The target was an HD-GYP domain-containing protein from unclassified Acidobacteriota.

Target sequence: MVPGADPEAVADEQRRAHQLRVVVDLTCAVLRQGRLRRAEAEELVAATRRRALELFPGKEDVFDLVLAPRFARLLEEFVRPRDGARVLPFRRR

Starting binder, a nanobody: AVQLQASGGGFVQPGGSLRLSCAASGFTFSIYAMGWFRQAPGKEREFVSAIWPFIDYAYYADSVKGRFTISRDNSKNTVYLQMNSLRAEDTATYYCAATRGPNVRREEDYDYWGQGTQVTVSS

This is the structural model for those sequences.
Amino acid sequence: MVPGADPEAVADEQRRAHQLRVVVDLTCAVLRQGRLRRAEAEELVAATRRRALELFPGKEDVFDLVLAPRFARLLEEFVRPRDGARVLPFRRR
Amino acid sequence: AVQLQASGGGFVQPGGSLRLSCAASGFTFSIYAMGWFRQAPGKEREFVSAIWPFIDYAYYADSVKGRFTISRDNSKNTVYLQMNSLRAEDTATYYCAATRGPNVRREEDYDYWGQGTQVTVSS
Repeated sequence: MVPGADPEAVADEQRRAHQLRVVVDLTCAVLRQGRLRRAEAEELVAATRRRALELFPGKEDVFDLVLAPRFARLLEEFVRPRDGARVLPFRRR
Repeated sequence: AVQLQASGGGFVQPGGSLRLSCAASGFTFSIYAMGWFRQAPGKEREFVSAIWPFIDYAYYADSVKGRFTISRDNSKNTVYLQMNSLRAEDTATYYCAATRGPNVRREEDYDYWGQGTQVTVSS
């Protein structure tokens, strides 16, 4: 810690970081249970993204590069595909 | 000591509405998911709805989706269940509960439980 740093600003950032960790951990755990329909799981991920950006405004790139791929893999692995969909391997876009 | 005090139950005709409240004390409400469960006589307790901490997300059992709305007010340490279009099958004791775990549908993972409030839907 730099001498003279604002302790209240440091504590606030720590509180927000802790809240984000709790939200992300809960989202991942719920997705792993495999109990949500695809639409419900997508809504949860979207709600998680909205909350993350409320806690840390302007960090869209960090969320999209770091957390979104993790959620996408959990959706693919644990959440049923949308009705009528056939999953094809190795799709690129 | 932890308390969850559920209230707002009563007698109502089919098609009617009730709003349940659950006031919490003795723990840090804002970091808990809050859930509603119900138990009819002779049946197992079943999940009704849950609302997550920190996030704008709620989950509902299929049997109540579209008719019930869960909400929370962290400034009052209170969770609510608005029940519309009530049916005889909704007759039960309704319990609020609190968990920090991820499985909001699993009653065994809930740390704290209220005493319940009776809802009776009959002609």

All structures and binding effects described here were computed, and none was measured.

## Candidate 1: Asp56Gly + Pro102Ala

Per the model, Asp56Gly + Pro102Ala probably lowered affinity sharply relative to the starting design, the first incumbent. The binder's Asp56, in CDR2, had only grazed target Ala47 and Arg50, while its Pro102, in CDR3, had rested against target Ala29. The edited binder could not be placed reliably. Both edits allow more backbone motion and may have loosened the loops, but their effects could not be separated.

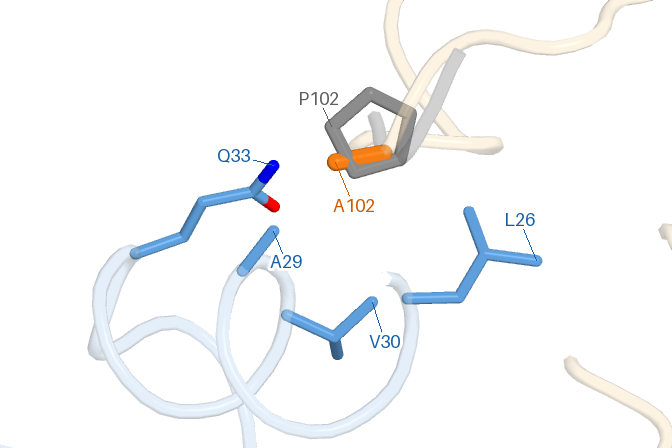
Pro102Ala overlaid on the incumbent's pose near target Ala29 and Val30, with the old side chain gray, the new one orange and target residues blue. Here and below, any dashes link polar atoms that lie close in one sampled model; the text follows the consensus of the predictions, so the two can differ.

## Candidate 2: Trp52Ile + Phe54Lys

Trp52Ile + Phe54Lys left the binder's predicted hold on the target far looser than the incumbent's. In CDR2, Trp52 had covered target Leu26 and Val30. Binder Phe54 had lain against target Gln19, Val22 and Val23, with a backbone hydrogen bond to target Arg51. No dependable complex emerged afterward. Removing both aromatic side chains and bringing a charge to this largely nonpolar surface plausibly explained the loss.

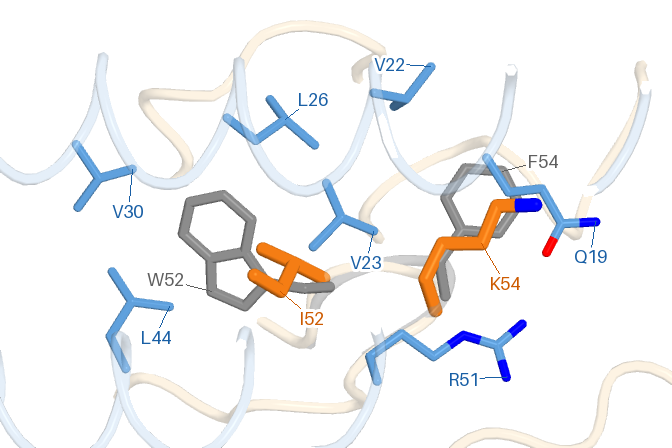
Trp52Ile + Phe54Lys overlaid on the incumbent's pose, with target Val22, Val23, Leu26 and Val30.

## Candidate 3: Tyr57Leu

When the binder took on Tyr57Leu, its modelled engagement with the target was impaired. The CDR2 tyrosine had leaned on target Glu43 and Leu44 and hydrogen-bonded to the backbone of target Glu40. Leucine offered neither ring nor hydroxyl, and the binder's position became uncertain. Nonpolar character alone was apparently insufficient here.

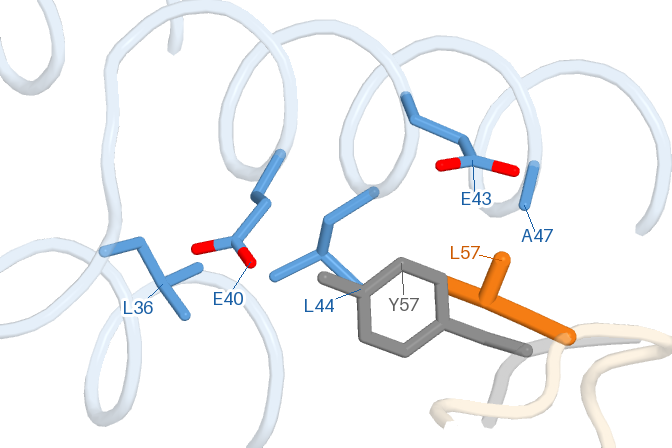
Tyr57Leu beside target Glu40, Glu43 and Leu44.

## Candidate 4: Tyr57Phe

The Tyr57Phe variant's computed affinity was higher than the incumbent's. Phenylalanine gave up the hydrogen bond but stayed against target Glu43 and Leu44, and binder Pro102 gained contact with target Val30. Set beside the leucine result, this suggested that the ring mattered more than the hydroxyl. This candidate became the incumbent.

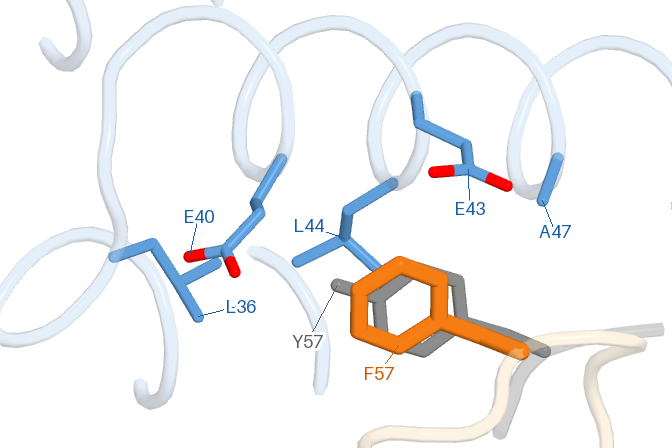
Tyr57Phe beside target Glu40, Glu43 and Leu44.

## Candidate 5: Phe57Ile + Tyr59Pro + Pro102Ser

What Phe57Ile + Tyr59Pro + Pro102Ser did to predicted binding was reduce it greatly. In the incumbent, Phe57 had met target Glu43 and Leu44, Tyr59 had met target Glu40, and Pro102 had met target Ala29, Val30 and Gln33. The variant had no trustworthy placement. Loss of the rings, a proline straining the CDR2 backbone and a more flexible CDR3 were all possible causes.

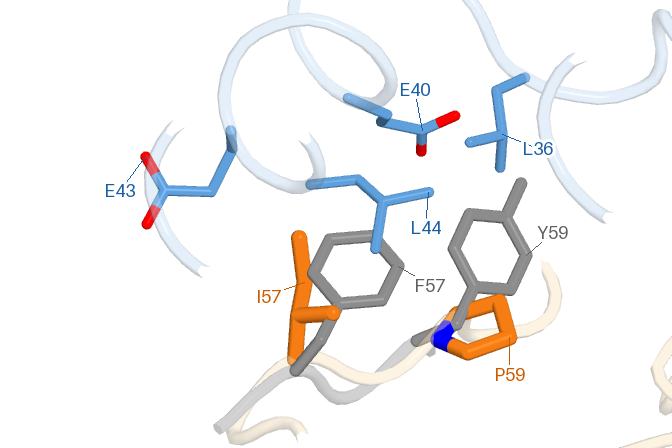
Phe57Ile + Tyr59Pro with target Leu36, Glu40, Glu43 and Leu44.

## Candidate 6: Phe57Tyr + Asn103Leu

According to the prediction, the Phe57Tyr + Asn103Leu variant bound better than the incumbent. Binder Tyr57 regained its hydrogen bond to the backbone of target Glu40. In CDR3, Asn103 had only brushed target Arg35, whereas Leu103 settled against target Gln33, and binder Arg105 gained contact with target Arg35. Since tyrosine alone had earlier fared worse than phenylalanine, the leucine may have helped, although it was not tested alone. Both edits were carried forward.

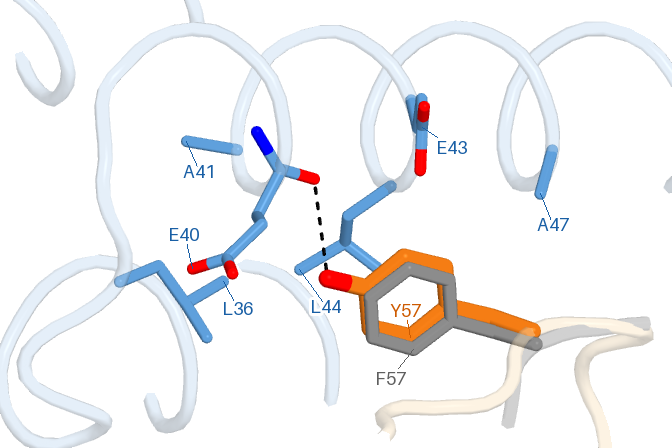
Phe57Tyr among target Glu40, Glu43, Leu44 and Ala47.

## Candidate 7: Ile55Leu

Per the model, Ile55Leu probably lowered affinity far below the incumbent's. Ile55, in CDR2, had sat against target Val23 and Leu26, and with leucine no reliable arrangement was found. The two side chains share size and hydrophobicity but branch at different carbons. Shape may have mattered in this particular binder, though the contacts did not explain so large a drop.

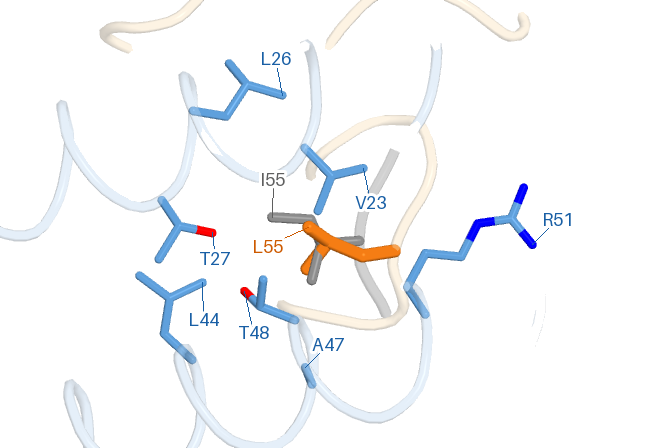
Ile55Leu with target Val23, Leu26, Ala47 and Arg51.

## Candidate 8: Pro102Val + Asp109Glu

Pro102Val + Asp109Glu left the modelled hold much looser than the incumbent's. Binder Pro102 had touched target Ala29 and Val30, while valine touched target Val30 and Gln33, and binder Arg105 lost its contact with target Arg35. Position 109, also in CDR3, had no lasting contact as either acid. These modest shifts did not reveal which edit was costly.

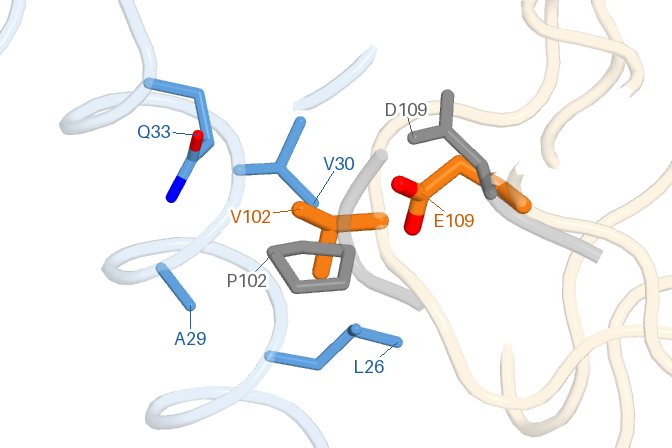
Pro102Val + Asp109Glu, shown with target Ala29, Val30 and Gln33.

## Candidate 9: Trp52Tyr + Pro102Val + Leu103Asn

When the binder took on Trp52Tyr + Pro102Val + Leu103Asn, its predicted engagement was enhanced. Binder Tyr52 kept the tryptophan's contacts with target Leu26 and Val30, and Val102 added target Gln33 to the proline's contacts with target Ala29 and Val30. Binder residue 103 moved from target Gln33 to Arg35, with which binder Arg105 lost both packing and a backbone hydrogen bond.

Valine at 102 had now appeared in a loss and a gain, so its value could not be judged apart from the accompanying edits. All three edits entered the incumbent.

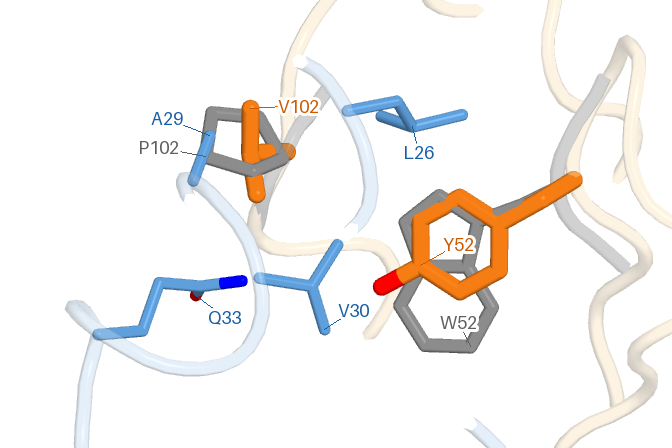
Trp52Tyr + Pro102Val with target Leu26, Ala29, Val30 and Gln33.

## Candidate 10: Val102Phe + Asn103Ser

The Val102Phe + Asn103Ser variant's computed affinity was far lower than the incumbent's. Unlike valine, Phe102 reached target Leu26, and it kept target Ala29 but left Val30 and Gln33. Binder Pro53 lost its own contact with target Leu26, suggesting that the large ring crowded CDR2. Binder Ser103 hydrogen-bonded to target Arg35 in place of the asparagine's packing, and binder Arg106 came near that same positive residue, a possible source of repulsion.

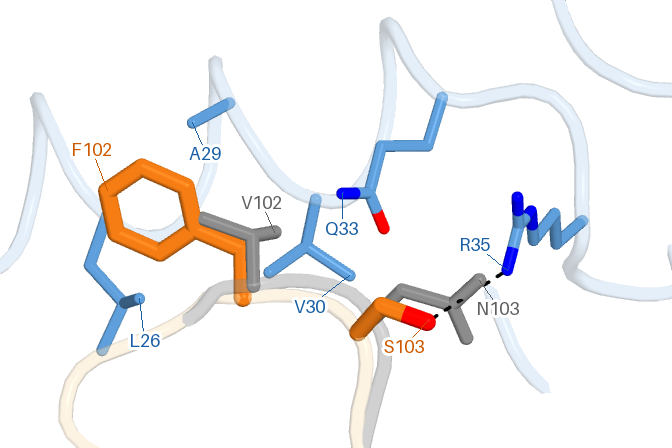
Val102Phe + Asn103Ser with target Leu26, Ala29, Gln33 and Arg35.

## Candidate 11: Tyr59Ile

What Tyr59Ile did to predicted binding was improve it greatly. This CDR2 position touched target Leu36 and Glu40 both before and after, and the changes lay elsewhere. Binder Tyr57 gained target Leu36 and binder Asn103 gained target Gly34, although binder Arg105 approached the like-charged target Arg37. The smaller side chain perhaps let its neighbors settle closer to this target loop. The edit was carried forward.

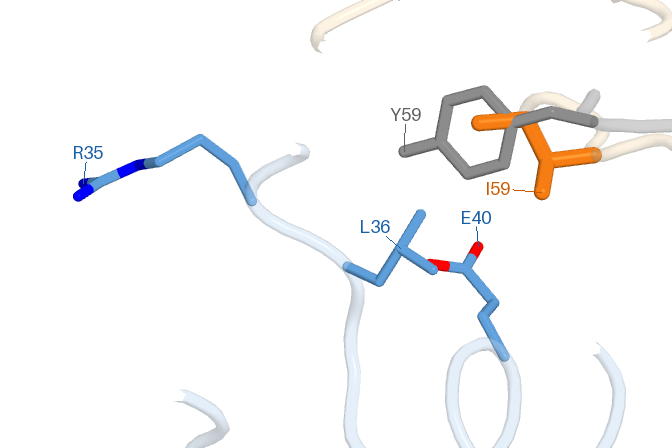
Tyr59Ile beside target Arg35, Leu36 and Glu40.

## Candidate 12: Phe54Trp + Asn103Gln

According to the prediction, the Phe54Trp + Asn103Gln variant bound far worse than the incumbent. Binder Phe54 had covered target Val22 and Leu26, whereas tryptophan lay on target Val23, Leu26 and Val30. Binder Pro53 lost target Leu26, and binder Ile55 shifted from target Val23 and Leu26 to Leu44 and Thr48. Binder Gln103 kept target Arg35 but traded target Gly34 for packing and a hydrogen bond with Gln33. The bulkier ring may have displaced its neighbors, though the glutamine could also have contributed.

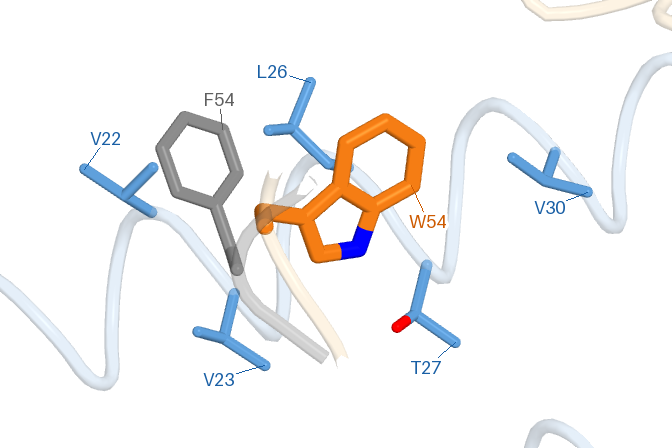
Phe54Trp with target Val22, Val23, Leu26 and Val30.

## Candidate 13: Phe54Met + Asp56Trp + Ile59Trp

Per the model, Phe54Met + Asp56Trp + Ile59Trp probably lowered affinity steeply. Binder Met54 kept target Val22 and made a backbone hydrogen bond to target Arg51, but lost Leu26. Binder Trp56 remained peripheral, just skimming target Arg51, and Trp59 retained target Leu36 and Glu40. Binder Tyr57 gained a hydrogen bond to target Glu43, yet the contacts with target Leu36 and Gly34 that Ile59 had brought its neighbors vanished. Renewed bulk at 59 was thus one plausible cause.

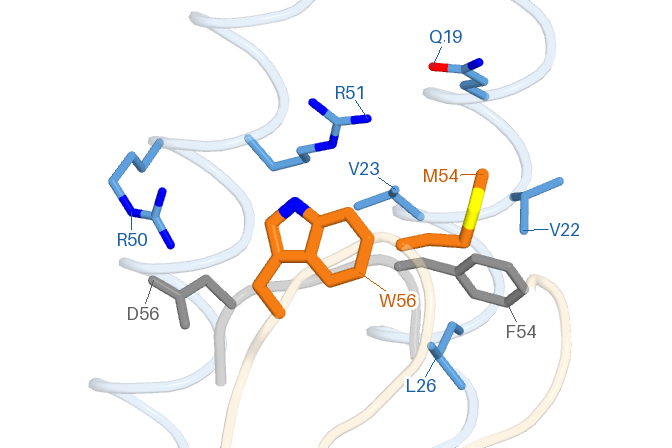
Phe54Met + Asp56Trp with target Val22, Leu26, Arg50 and Arg51.

## Candidate 14: Tyr52His + Phe54Leu + Val102Ala

Tyr52His + Phe54Leu + Val102Ala left the expected hold far looser than the incumbent's. The replaced residues had lined one target helix: Phe54 at target Val22 and Leu26, Tyr52 at target Val30, and Val102 at target Ala29, Val30 and Gln33. With all three smaller, the model could not settle on a complex, perhaps because too little nonpolar surface remained to cover that helix.

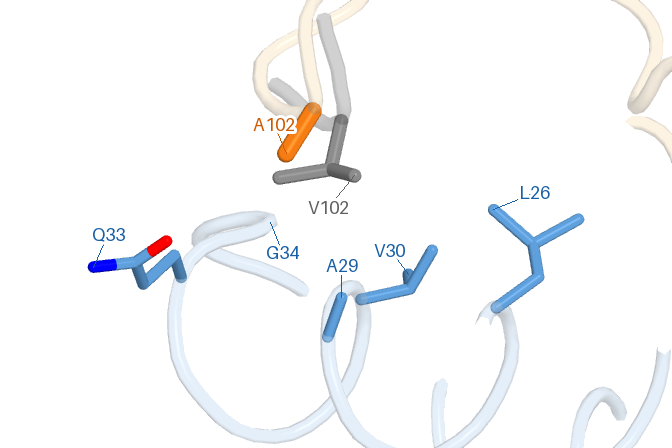
Val102Ala overlaid on the incumbent's pose, with target Ala29, Val30 and Gln33.

## Candidate 15: Phe54Tyr

When the binder took on Phe54Tyr, its modelled engagement was roughly preserved. The ring stayed on target Val22 and Leu26, and a backbone hydrogen bond to target Arg51 appeared without evident benefit. The site seemed to tolerate a hydroxyl when the ring kept its size. The incumbent retained Phe54.

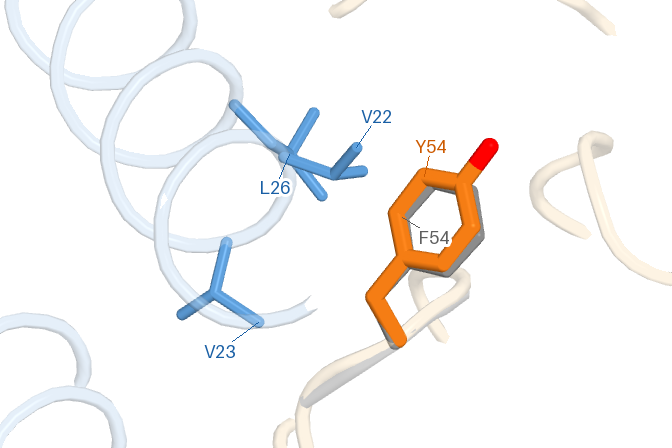
Phe54Tyr beside target Val22, Val23 and Leu26.

## Candidate 16: Ile55Leu

The Ile55Leu variant's computed affinity was about the same as the incumbent's. Leucine kept target Val23 and Ala47, lost target Leu26 and reached target Thr48 and Arg51, apparently an even trade. The same edit had been very costly in candidate 7, when the binder differed at 52, 59, 102 and 103, so tolerance seemed to depend on the surrounding sequence. Ile55 stayed.

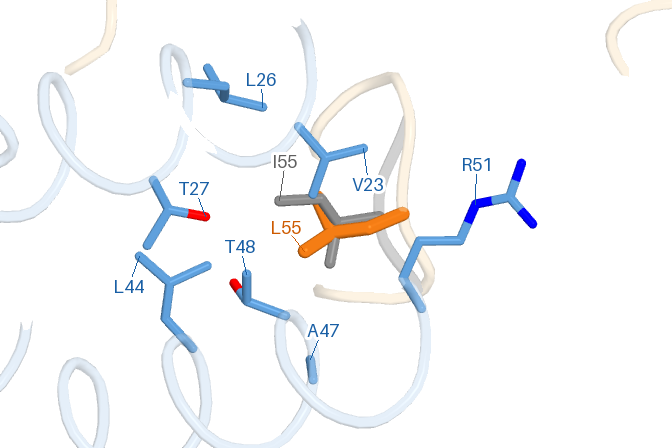
Ile55Leu among target Val23, Leu26, Ala47, Thr48 and Arg51.

## Candidate 17: Pro53Asp + Ile55Leu + Arg105Tyr

What Pro53Asp + Ile55Leu + Arg105Tyr did to predicted binding was reduce it severely. Binder Pro53 had rested on target Leu26, and binder Arg105 had formed a salt bridge with target Glu40. No credible bound arrangement remained. Because Ile55Leu alone was tolerated in this incumbent, the likelier causes were a charge beside the target's leucine, loss of the salt bridge, or both.

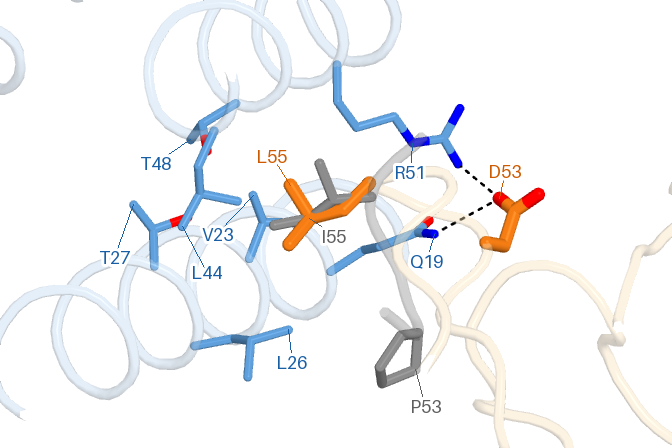
Pro53Asp + Ile55Leu with target Val23, Leu26, Thr48 and Arg51.

## Candidate 18: Tyr52Ser

According to the prediction, the Tyr52Ser variant bound far worse than the incumbent. Tyrosine had covered target Val30, and with serine the binder's placement became unreliable. This single edit suggested that position 52 needed a large side chain, consistent with tryptophan and tyrosine both serving there.

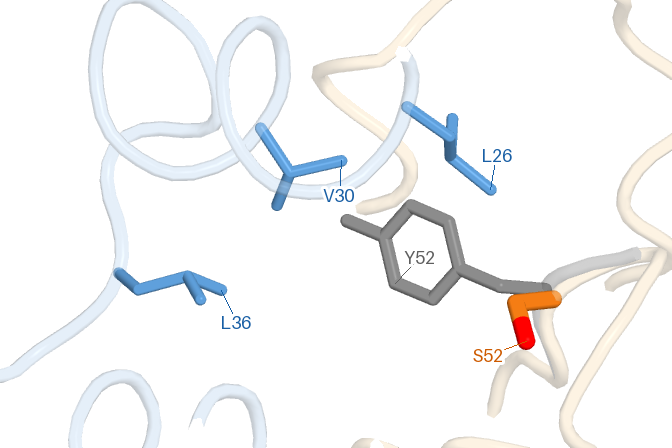
Tyr52Ser overlaid on the incumbent's pose, with target Leu26, Val30 and Leu36.

## Candidate 19: Tyr57Phe

Per the model, Tyr57Phe probably did not appreciably alter affinity. Phenylalanine kept target Leu36, Glu43 and Leu44, lost target Ala47, and leaned on target Glu40 instead of hydrogen-bonding to its backbone. Binder Ile55 gained target Leu44. The hydroxyl again seemed dispensable, although the benefit seen in candidate 4 did not recur. The incumbent kept Tyr57.

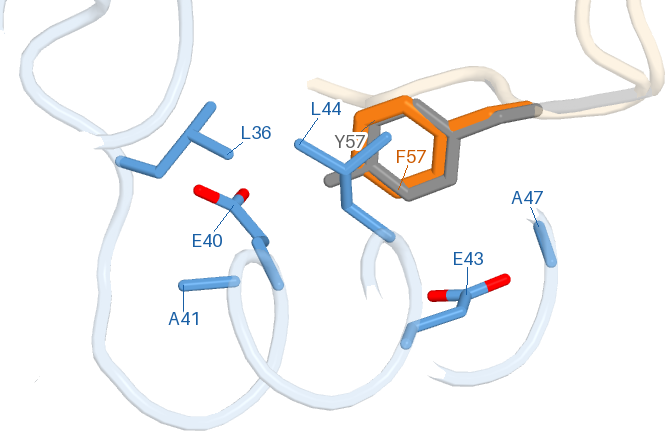
Tyr57Phe with target Leu36, Glu40, Glu43 and Leu44.

## What the predictions favored

The best design was candidate 11, which differed from the start by Trp52Tyr + Tyr59Ile + Pro102Val. It was predicted to bind far better than the start, with a confidently modelled interface.

Final sequence: AVQLQASGGGFVQPGGSLRLSCAASGFTFSIYAMGWFRQAPGKEREFVSAIYPFIDYAIYADSVKGRFTISRDNSKNTVYLQMNSLRAEDTATYYCAATRGVNVRREEDYDYWGQGTQVTVSS

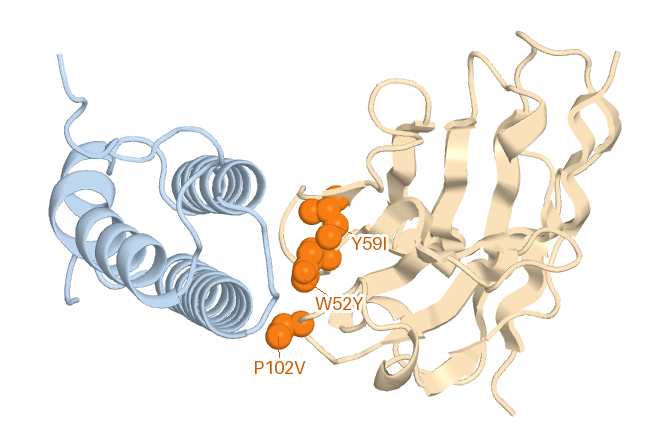
The whole final complex, with the target pale blue, the binder pale orange and the side chains that differ from the start as orange spheres.

The predictions favored a largely nonpolar interface carried by CDR2. Against the target helix bearing Val22, Val23, Leu26 and Val30, the binder did best with a large aromatic residue at 52, proline at 53, phenylalanine or tyrosine at 54, and isoleucine as the safer choice at 55. Binder position 57 called for an aromatic ring against target Glu43 and Leu44, with the hydroxyl optional. Isoleucine at binder position 59, beside target Leu36 and Glu40, gave the largest predicted gain from a single edit.

In CDR3, the favored design set Val102 against target Ala29, Val30 and Gln33, and Asn103 against target Gly34 and Arg35, though neither choice was isolated. Salt bridges joined binder Arg105 to target Glu40 and the binder's framework Asp62 to target Arg37, but their individual worth was untested.

The predictions argued most directly against serine at binder position 52 and leucine at 57. Less certainly, because the edits came in groups, they disfavored tryptophan at 54 or 59, phenylalanine at 102, charges at 53 or 54, and shrinking several contact residues at once.